The starting design is an antibody Fv directed at a CdvA-like coiled-coil domain-containing protein from Candidatus Bathyarchaeota, and it sits on a largely helical surface of that protein. All structures and effects described here are computational predictions evaluated at the interface, not measurements.

Target sequence: MSENKDVYGKAKKQMRLSERIVAALPGFRGYKEKELRRESDRLIRNNLYQRISQARNDLKTVFQKLSDRRSFEVLTDMDRLVARFDRVSEKVNHASYGYAGFFDVVKIEEEALDRMIDFDNQLIAGVDKLADEVSAFKSEAMKQKFDKAKERVQSLSDALEDFEEAFDKRQEVILGVN

Starting design: VH: EVQLVESGGGLVQPGGSLRLSCAASEFSIFFYAMSWVRQAPGKGLEWVSVIFINDTTFYADSVKGRFTISRDNSKNTLYLQMNSLRAEDTGVYYCARGYGARIDYWGQGTLVTVSS VL: DIQMTQSPSSLSASVGDRVTITCQASQDVGNRLNWYQQKPGKAPKLLIFDASNLQTGVPSRFSASGSGTDFTFTISSLQPEDIATYYCHQEKYVPQTFGQGTRLEIK

Predicted structure:
Amino acid sequence: MSENKDVYGKAKKQMRLSERIVAALPGFRGYKEKELRRESDRLIRNNLYQRISQARNDLKTVFQKLSDRRSFEVLTDMDRLVARFDRVSEKVNHASYGYAGFFDVVKIEEEALDRMIDFDNQLIAGVDKLADEVSAFKSEAMKQKFDKAKERVQSLSDALEDFEEAFDKRQEVILGVN
Amino acid sequence: EVQLVESGGGLVQPGGSLRLSCAASEFSIFFYAMSWVRQAPGKGLEWVSVIFINDTTFYADSVKGRFTISRDNSKNTLYLQMNSLRAEDTGVYYCARGYGARIDYWGQGTLVTVSS
Amino acid sequence: DIQMTQSPSSLSASVGDRVTITCQASQDVGNRLNWYQQKPGKAPKLLIFDASNLQTGVPSRFSASGSGTDFTFTISSLQPEDIATYYCHQEKYVPQTFGQGTRLEIK
């Protein structure tokens, strides 16, 4: 992993929480700072869940296309991948995200806040990667092109594992395990 | 804990029909591939059928055209409709949860006996 | 259909012995080979998947290796609770097929 120095390193310690969230999550730009502080858990959770759900639905479309061709080897791997997407999606949907509750009850040190934002950035990047790969796979499937199907399934499996690992680590931080 | 409980086995004459049920608990069958695997008395395991999470089904040649796998998500229950039963269909029928084709949980089984 | 042939069909060994079971596929199944344990009167249980990976909760005395057509399952130090029939299972192709089983007993 290349070391990427944050061009905002000096200014980052002086940014408000809302500015850090908006920078990490561009889709929330325009929210008032007060609203963002009180809605951050819901906004992040909903964003991740909606994007994973769309990717999962697209992947189920690909699975149907593969099933129509009755390609047996890829079908078992594809079924496993879709099942894992469903499980991870449900994990995200039912997770307790407590930014608002966390900030209301416990005063957060700047270092802990930075770790939480870094995890959320990793999760967003992971979802972006999943969405892009699923979109490419779906485009191939709609064109009846399956020569890369095994490679697509493996790459998505790896990407989903990375996302789930990052998600689990974030839950440990939120639940106060440090 | 994941549990799979089969029912509907029994004694039936050749040519008859039975419907097996498998009630699942602690997970939703909608999100998993589900299989039936059978075992004749004193014999090994024989895969019978699978239903993948997109409802695509496959059958062993020995049962194709006679058996139908299905599921009811609202009851969290897997089914095996067995028609035109033969003596060689006798055995314990296991409900099995898959992760793909890999079977990670098995039910206790239900005995089907096909004899005159 | 892919035939899965296990050897031996039955085996007696003493507690602490190293036990080896082989499985041969009639065609190349890659690494899509699983091992199940069925204790007397019980349903089967997954021990090893993808030829060599231990399922969660399975003791480290169980191991397996192989790819393609030739696979080996090993118990490094046999325990009394390992009395069972062991099955290999290929999942690369439908119909999925099992080996005929290897019955393991303690002397």

Numbering is sequential along each chain. Binder residues are marked VH or VL, and unmarked residues belong to the target.

CDR-H2 covers a hydrophobic patch, with VH F52 and VH I53 against F63 and D79, and VH F58 against R70, F72 and L75. VH N54 and VH T56 hydrogen-bond to S67. In CDR-H3, VH Y99 lies along R80, A83 and R84, and VH G100 makes a backbone hydrogen bond to D79. The light chain supplies salt bridges, from VL R32 to D77 and from VL D50 and VL E91 to R80. Each mutant is built on the incumbent, the best design so far, and compared with it.

VH A33T gives a large predicted loss. The CDR-H1 alanine only grazes D79, and with threonine no reliable binding pose emerges. A β-branched side chain may crowd this position or disturb the adjoining loops, although there are no new contacts to confirm either. The starting design remains the incumbent.

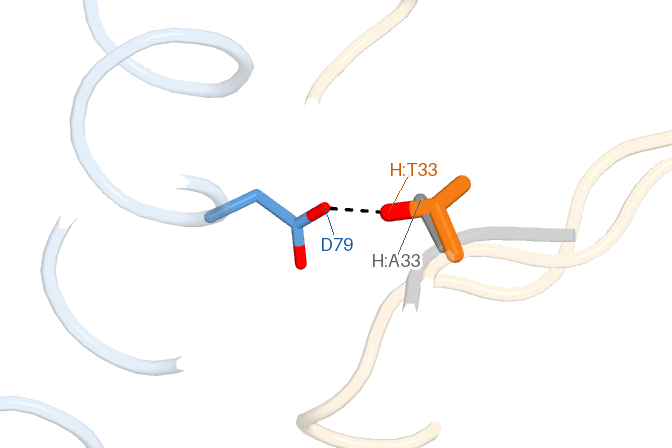
VH A33T beside target D79, with the old side chain in gray, the new one in orange and the target residue in blue. These views use one predicted model apiece and draw its polar contacts as dashes; the discussion ignores those that don't recur across predictions.

With VH F31L/VL N53R, predicted affinity increases. VH F31 rests against D86, whereas the leucine only brushes A83 and D86. VL position 53, in CDR-L2, has no consistent target contact as either residue. Elsewhere, VH Y99 reaches R87, VL Y93 meets E73 and VL E91 gains a backbone hydrogen bond to T76, while the bond from VH G100 to D79 is lost. The benefit may come from this resettling of the interface, but it cannot be assigned to either substitution. Both are carried forward.

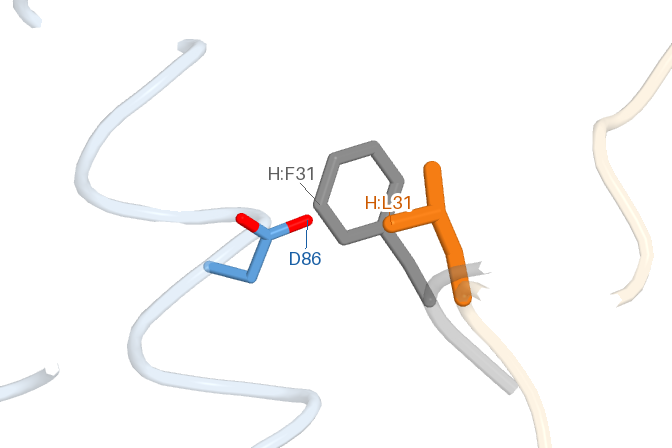
VH F31L next to target D86.

VH Y99F outperforms the incumbent in silico. The phenylalanine keeps the backbone hydrogen bond to R80 and the contacts with R80, A83 and R84, though in this model it misses R87. The VH G100 bond to D79 returns, and VH F52 and VL Q96 engage F72, while VH A101 and VL E91 lose contacts with T76 and VL Y93 leaves E73. Alanine and the aliphatic stems of arginines suit an aromatic ring, so dropping the hydroxyl plausibly sheds an unneeded polar group. This mutant becomes the incumbent.

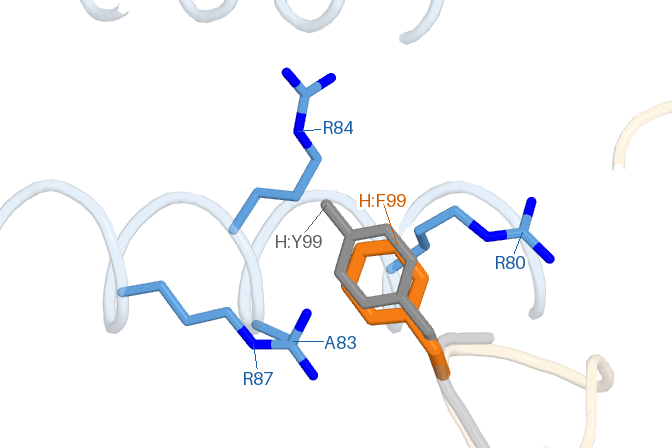
VH Y99F with target R80, A83, R84 and R87.

Predicted affinity is higher for VL Y93R/V94T, a pair of substitutions in CDR-L3. VL position 93 is only marginally in contact with F72 before and after, and the threonine lies against F72 as the similarly shaped valine does. The new contact is elsewhere, between VL R32 and E73. Added positive charge could suit this acidic edge of the site, but the contacts do little to explain the result. Both substitutions join the incumbent.

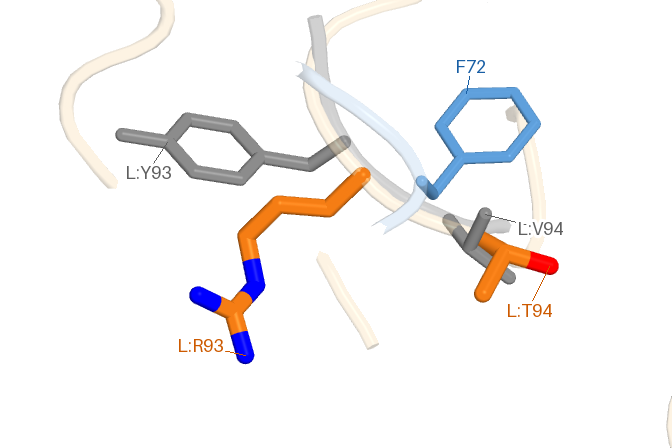
VL Y93R/V94T beside target F72.

VH I53A/A101S brings a large predicted loss. The alanine at VH 53 retains the backbone hydrogen bond to D79 but gives up the isoleucine's packing against D79, V82 and A83. The serine at VH 101 keeps the alanine's F72 contact and backbone bond to T76, and adds a side-chain hydrogen bond to T76. VL R32 no longer lies against E73. The added polar bond evidently does not make up for what is lost, and neither substitution is kept.

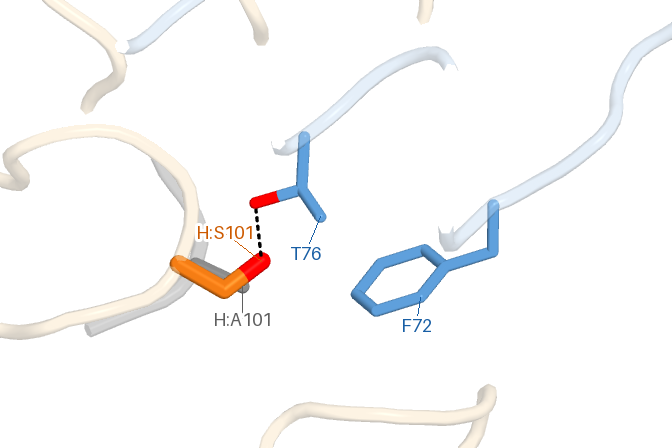
VH A101S with target F72 and T76.

VH L31F/I53A leaves predicted affinity essentially unchanged. VH A53 again lacks the contacts with V82 and A83, though it touches F63 and still bonds to D79. The restored VH F31 reaches R56, V82 and D86, well beyond the leucine's light contact. VH F30 also engages K60 and VH Y32 meets A83, but VH N54 and VH T56 lose their hydrogen bonds to S67. The CDR-H1 gains appear to balance the CDR-H2 losses, and the incumbent is retained.

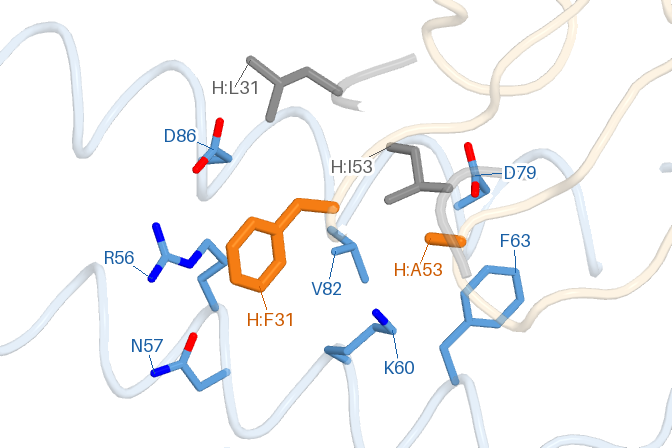
VH L31F/I53A among target R56, N57, K60, F63, D79, V82 and D86.

With VH I53A alone, predicted affinity decreases. The backbone bond to D79 survives, but a methyl group cannot cover the surface that isoleucine fills over D79, V82 and A83, so the substitution is dropped. The comparison clarifies the two preceding mutants: VH A101S seems to deepen the loss despite its hydrogen bond, whereas VH L31F offsets it, perhaps because the ring takes over contact with V82.

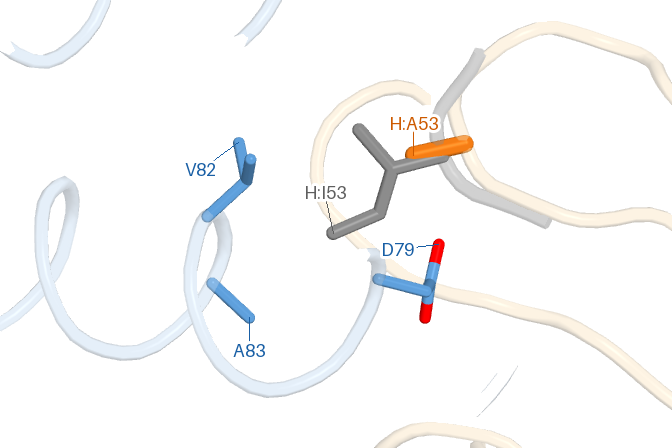
VH I53A with target D79, V82 and A83.

VH A33V/VL T94I underperforms by a wide margin in silico. In the incumbent, VH A33 is just within reach of D79 and VL T94 lies against F72, but the mutant cannot be placed on the target with confidence. Either enlargement could be responsible. Because valine is β-branched like the threonine tested earlier, a shortage of room at VH 33 would account for both results. Neither substitution is adopted.

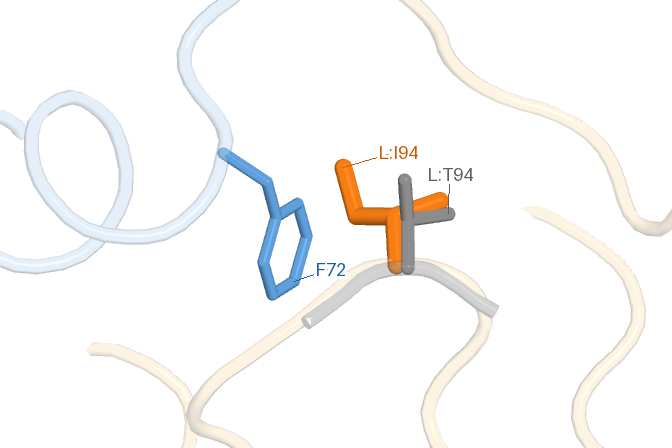
VL T94I beside target F72, with the mutant laid onto the incumbent's pose.

Predicted affinity is lower for VH I53V/VL Q96T. The valine keeps D79, including the backbone bond, and V82, and it touches F63 but falls short of A83. VL T96 contacts F72 as the glutamine does, while VH F99 loses its contact with R84. The result fits a preference for the longer isoleucine, although the light-chain substitution may contribute. The incumbent stands.

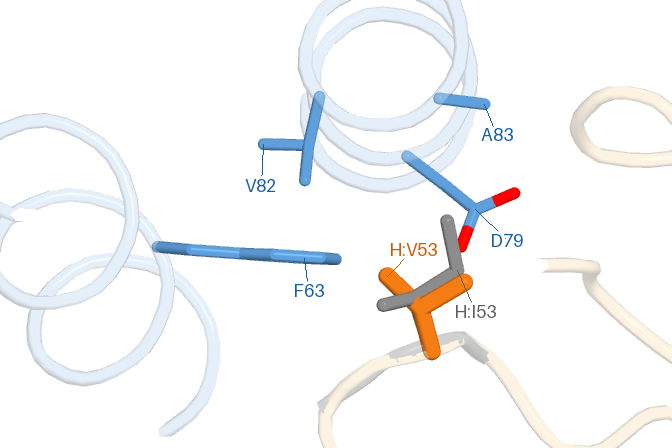
VH I53V with target F63, D79, V82 and A83.

VH G100L causes a steep predicted loss. The glycine makes a backbone hydrogen bond to D79, and the leucine mutant yields no trustworthy complex. Glycine probably lets CDR-H3 approach the helix closely, either by taking up little space or by allowing a backbone conformation that other residues disfavor. The glycine stays.

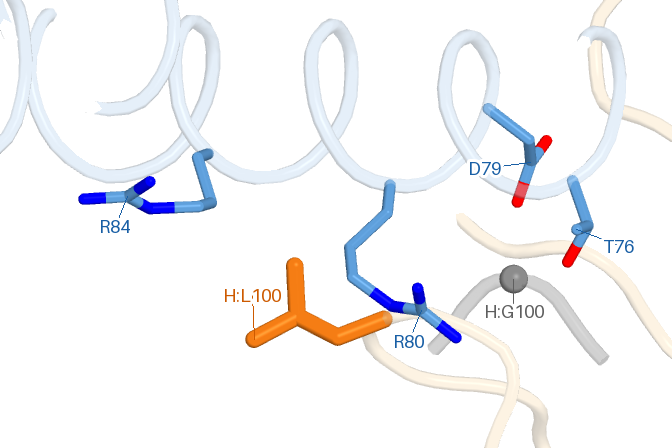
VH G100L near target T76, D79, R80 and R84, with the mutant laid onto the incumbent's pose.

VL R93S is about level with the incumbent in silico. Arginine and serine both merely skim F72, as the original tyrosine does. The arginine's charge therefore seems dispensable, which makes it an unlikely source of the earlier gain from VL Y93R/V94T. Removal of the tyrosine and introduction of the threonine both remain candidates. VL R93 is retained.

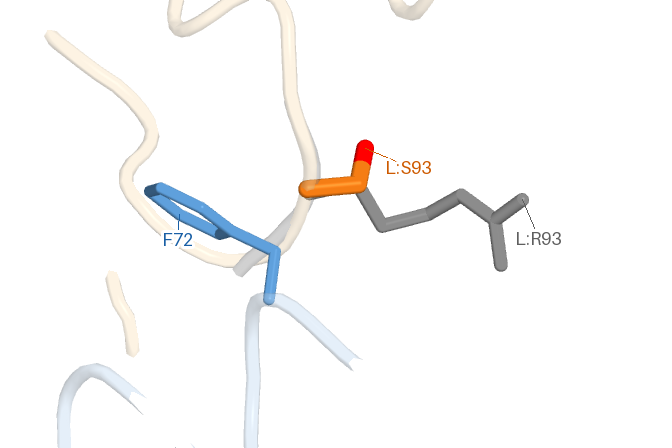
VL R93S beside target F72.

For VH N54S/R102N, predicted affinity is much lower. The binder shifts to a different pose, in which VH S54 hydrogen-bonds to D79, replacing the asparagine's contact with F63 and bond to S67. VH R102 sits near the like-charged R80, whereas VH N102 only grazes E73 and T76. Removing that apparent repulsion is not enough to compensate, and the pair does not reveal which substitution moves the binder. Both are discarded.

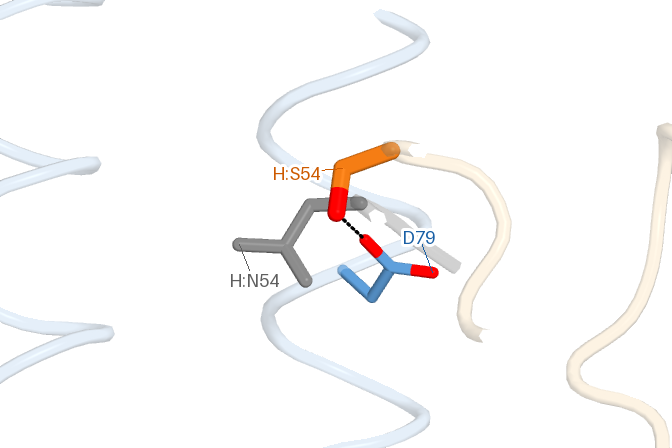
VH N54S near target D79, with the incumbent laid onto the mutant's pose.

VH A101H/VL R32H falls far below the incumbent in predicted affinity. The histidine at VH 101 loses the alanine's F72 contact and backbone bond to T76, keeping only a faint touch on T76. VL H32 has no consistent target contact, so the arginine's salt bridges to E73 and D77 disappear, along with its unfavorable proximity to R80. VH I53 also loses A83, and VH F99 loses R84 and its bond to R80. A bulky ring close to the helix and a shorter, mostly neutral residue facing acidic side chains could each be costly. The incumbent is unchanged.

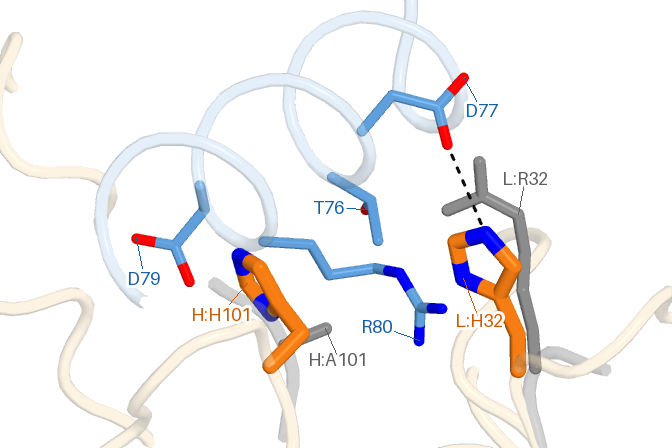
VH A101H/VL R32H with target T76, D77, D79 and R80, with the incumbent laid onto the mutant's pose.

VH Y32W/F58A produces a large predicted loss. In the incumbent, VH Y32 rests against R87 and VH F58 covers R70, F72 and L75, but no dependable pose is found for the mutant. Removing the VH 58 ring plausibly strips away a hydrophobic anchor, though the larger tryptophan may also fit poorly. Neither substitution is carried forward.

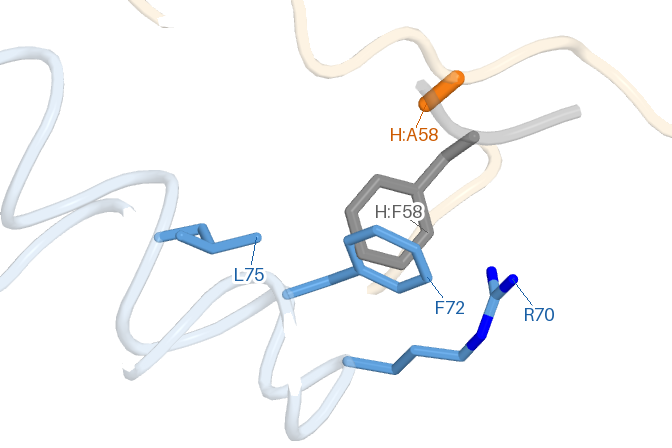
VH F58A with target R70, F72 and L75.

The best design overall carries VH F31L/Y99F and VL N53R/Y93R/V94T. Its interface is modelled with confidence, and its predicted affinity is far higher than that of the starting design.

Final design: VH: EVQLVESGGGLVQPGGSLRLSCAASEFSIFLYAMSWVRQAPGKGLEWVSVIFINDTTFYADSVKGRFTISRDNSKNTLYLQMNSLRAEDTGVYYCARGFGARIDYWGQGTLVTVSS VL: DIQMTQSPSSLSASVGDRVTITCQASQDVGNRLNWYQQKPGKAPKLLIFDASRLQTGVPSRFSASGSGTDFTFTISSLQPEDIATYYCHQEKRTPQTFGQGTRLEIK

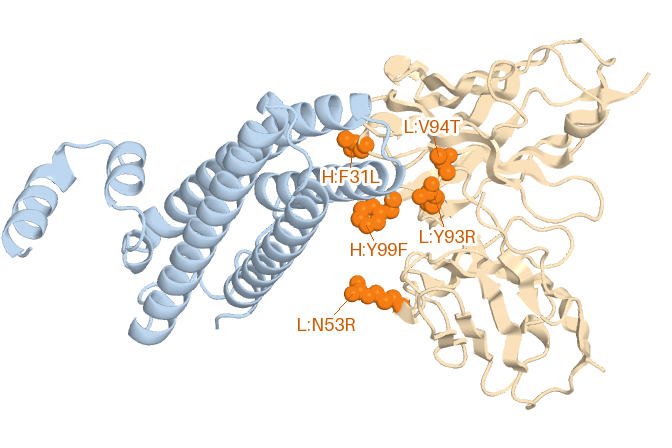
The final complex, with the target in pale blue, the binder in pale orange and the side chains that differ from the start as orange spheres.

For this target, the predictions favor nonpolar coverage of the helical face. VH F52 and VH F58 supply aromatic rings for the patch formed by F63, F72 and L75. Isoleucine is preferred at VH 53, over V82 and A83, and phenylalanine is preferred to tyrosine at VH 99, along R80, A83, R84 and R87. These two preferences are each supported by a single substitution, as is glycine at VH 100. Alanine is favored at VH 33 and VH 101, where all mutants with larger residues fare much worse.

Around this core, the favored design keeps hydrogen bonds from VH N54 and VH T56 to S67, a positive VL R32 facing E73 and D77, and a negative VL E91 facing R80, although none of these is tested alone. VL T94 and VL Q96 flank F72, and VL 93 accepts arginine or serine about equally. The predictions argue against adding bulk where the loops approach T76 and D79, trimming hydrophobic contacts without replacing them, and assuming that an extra hydrogen bond or one less like-charge pair will pay for lost packing or a shifted pose.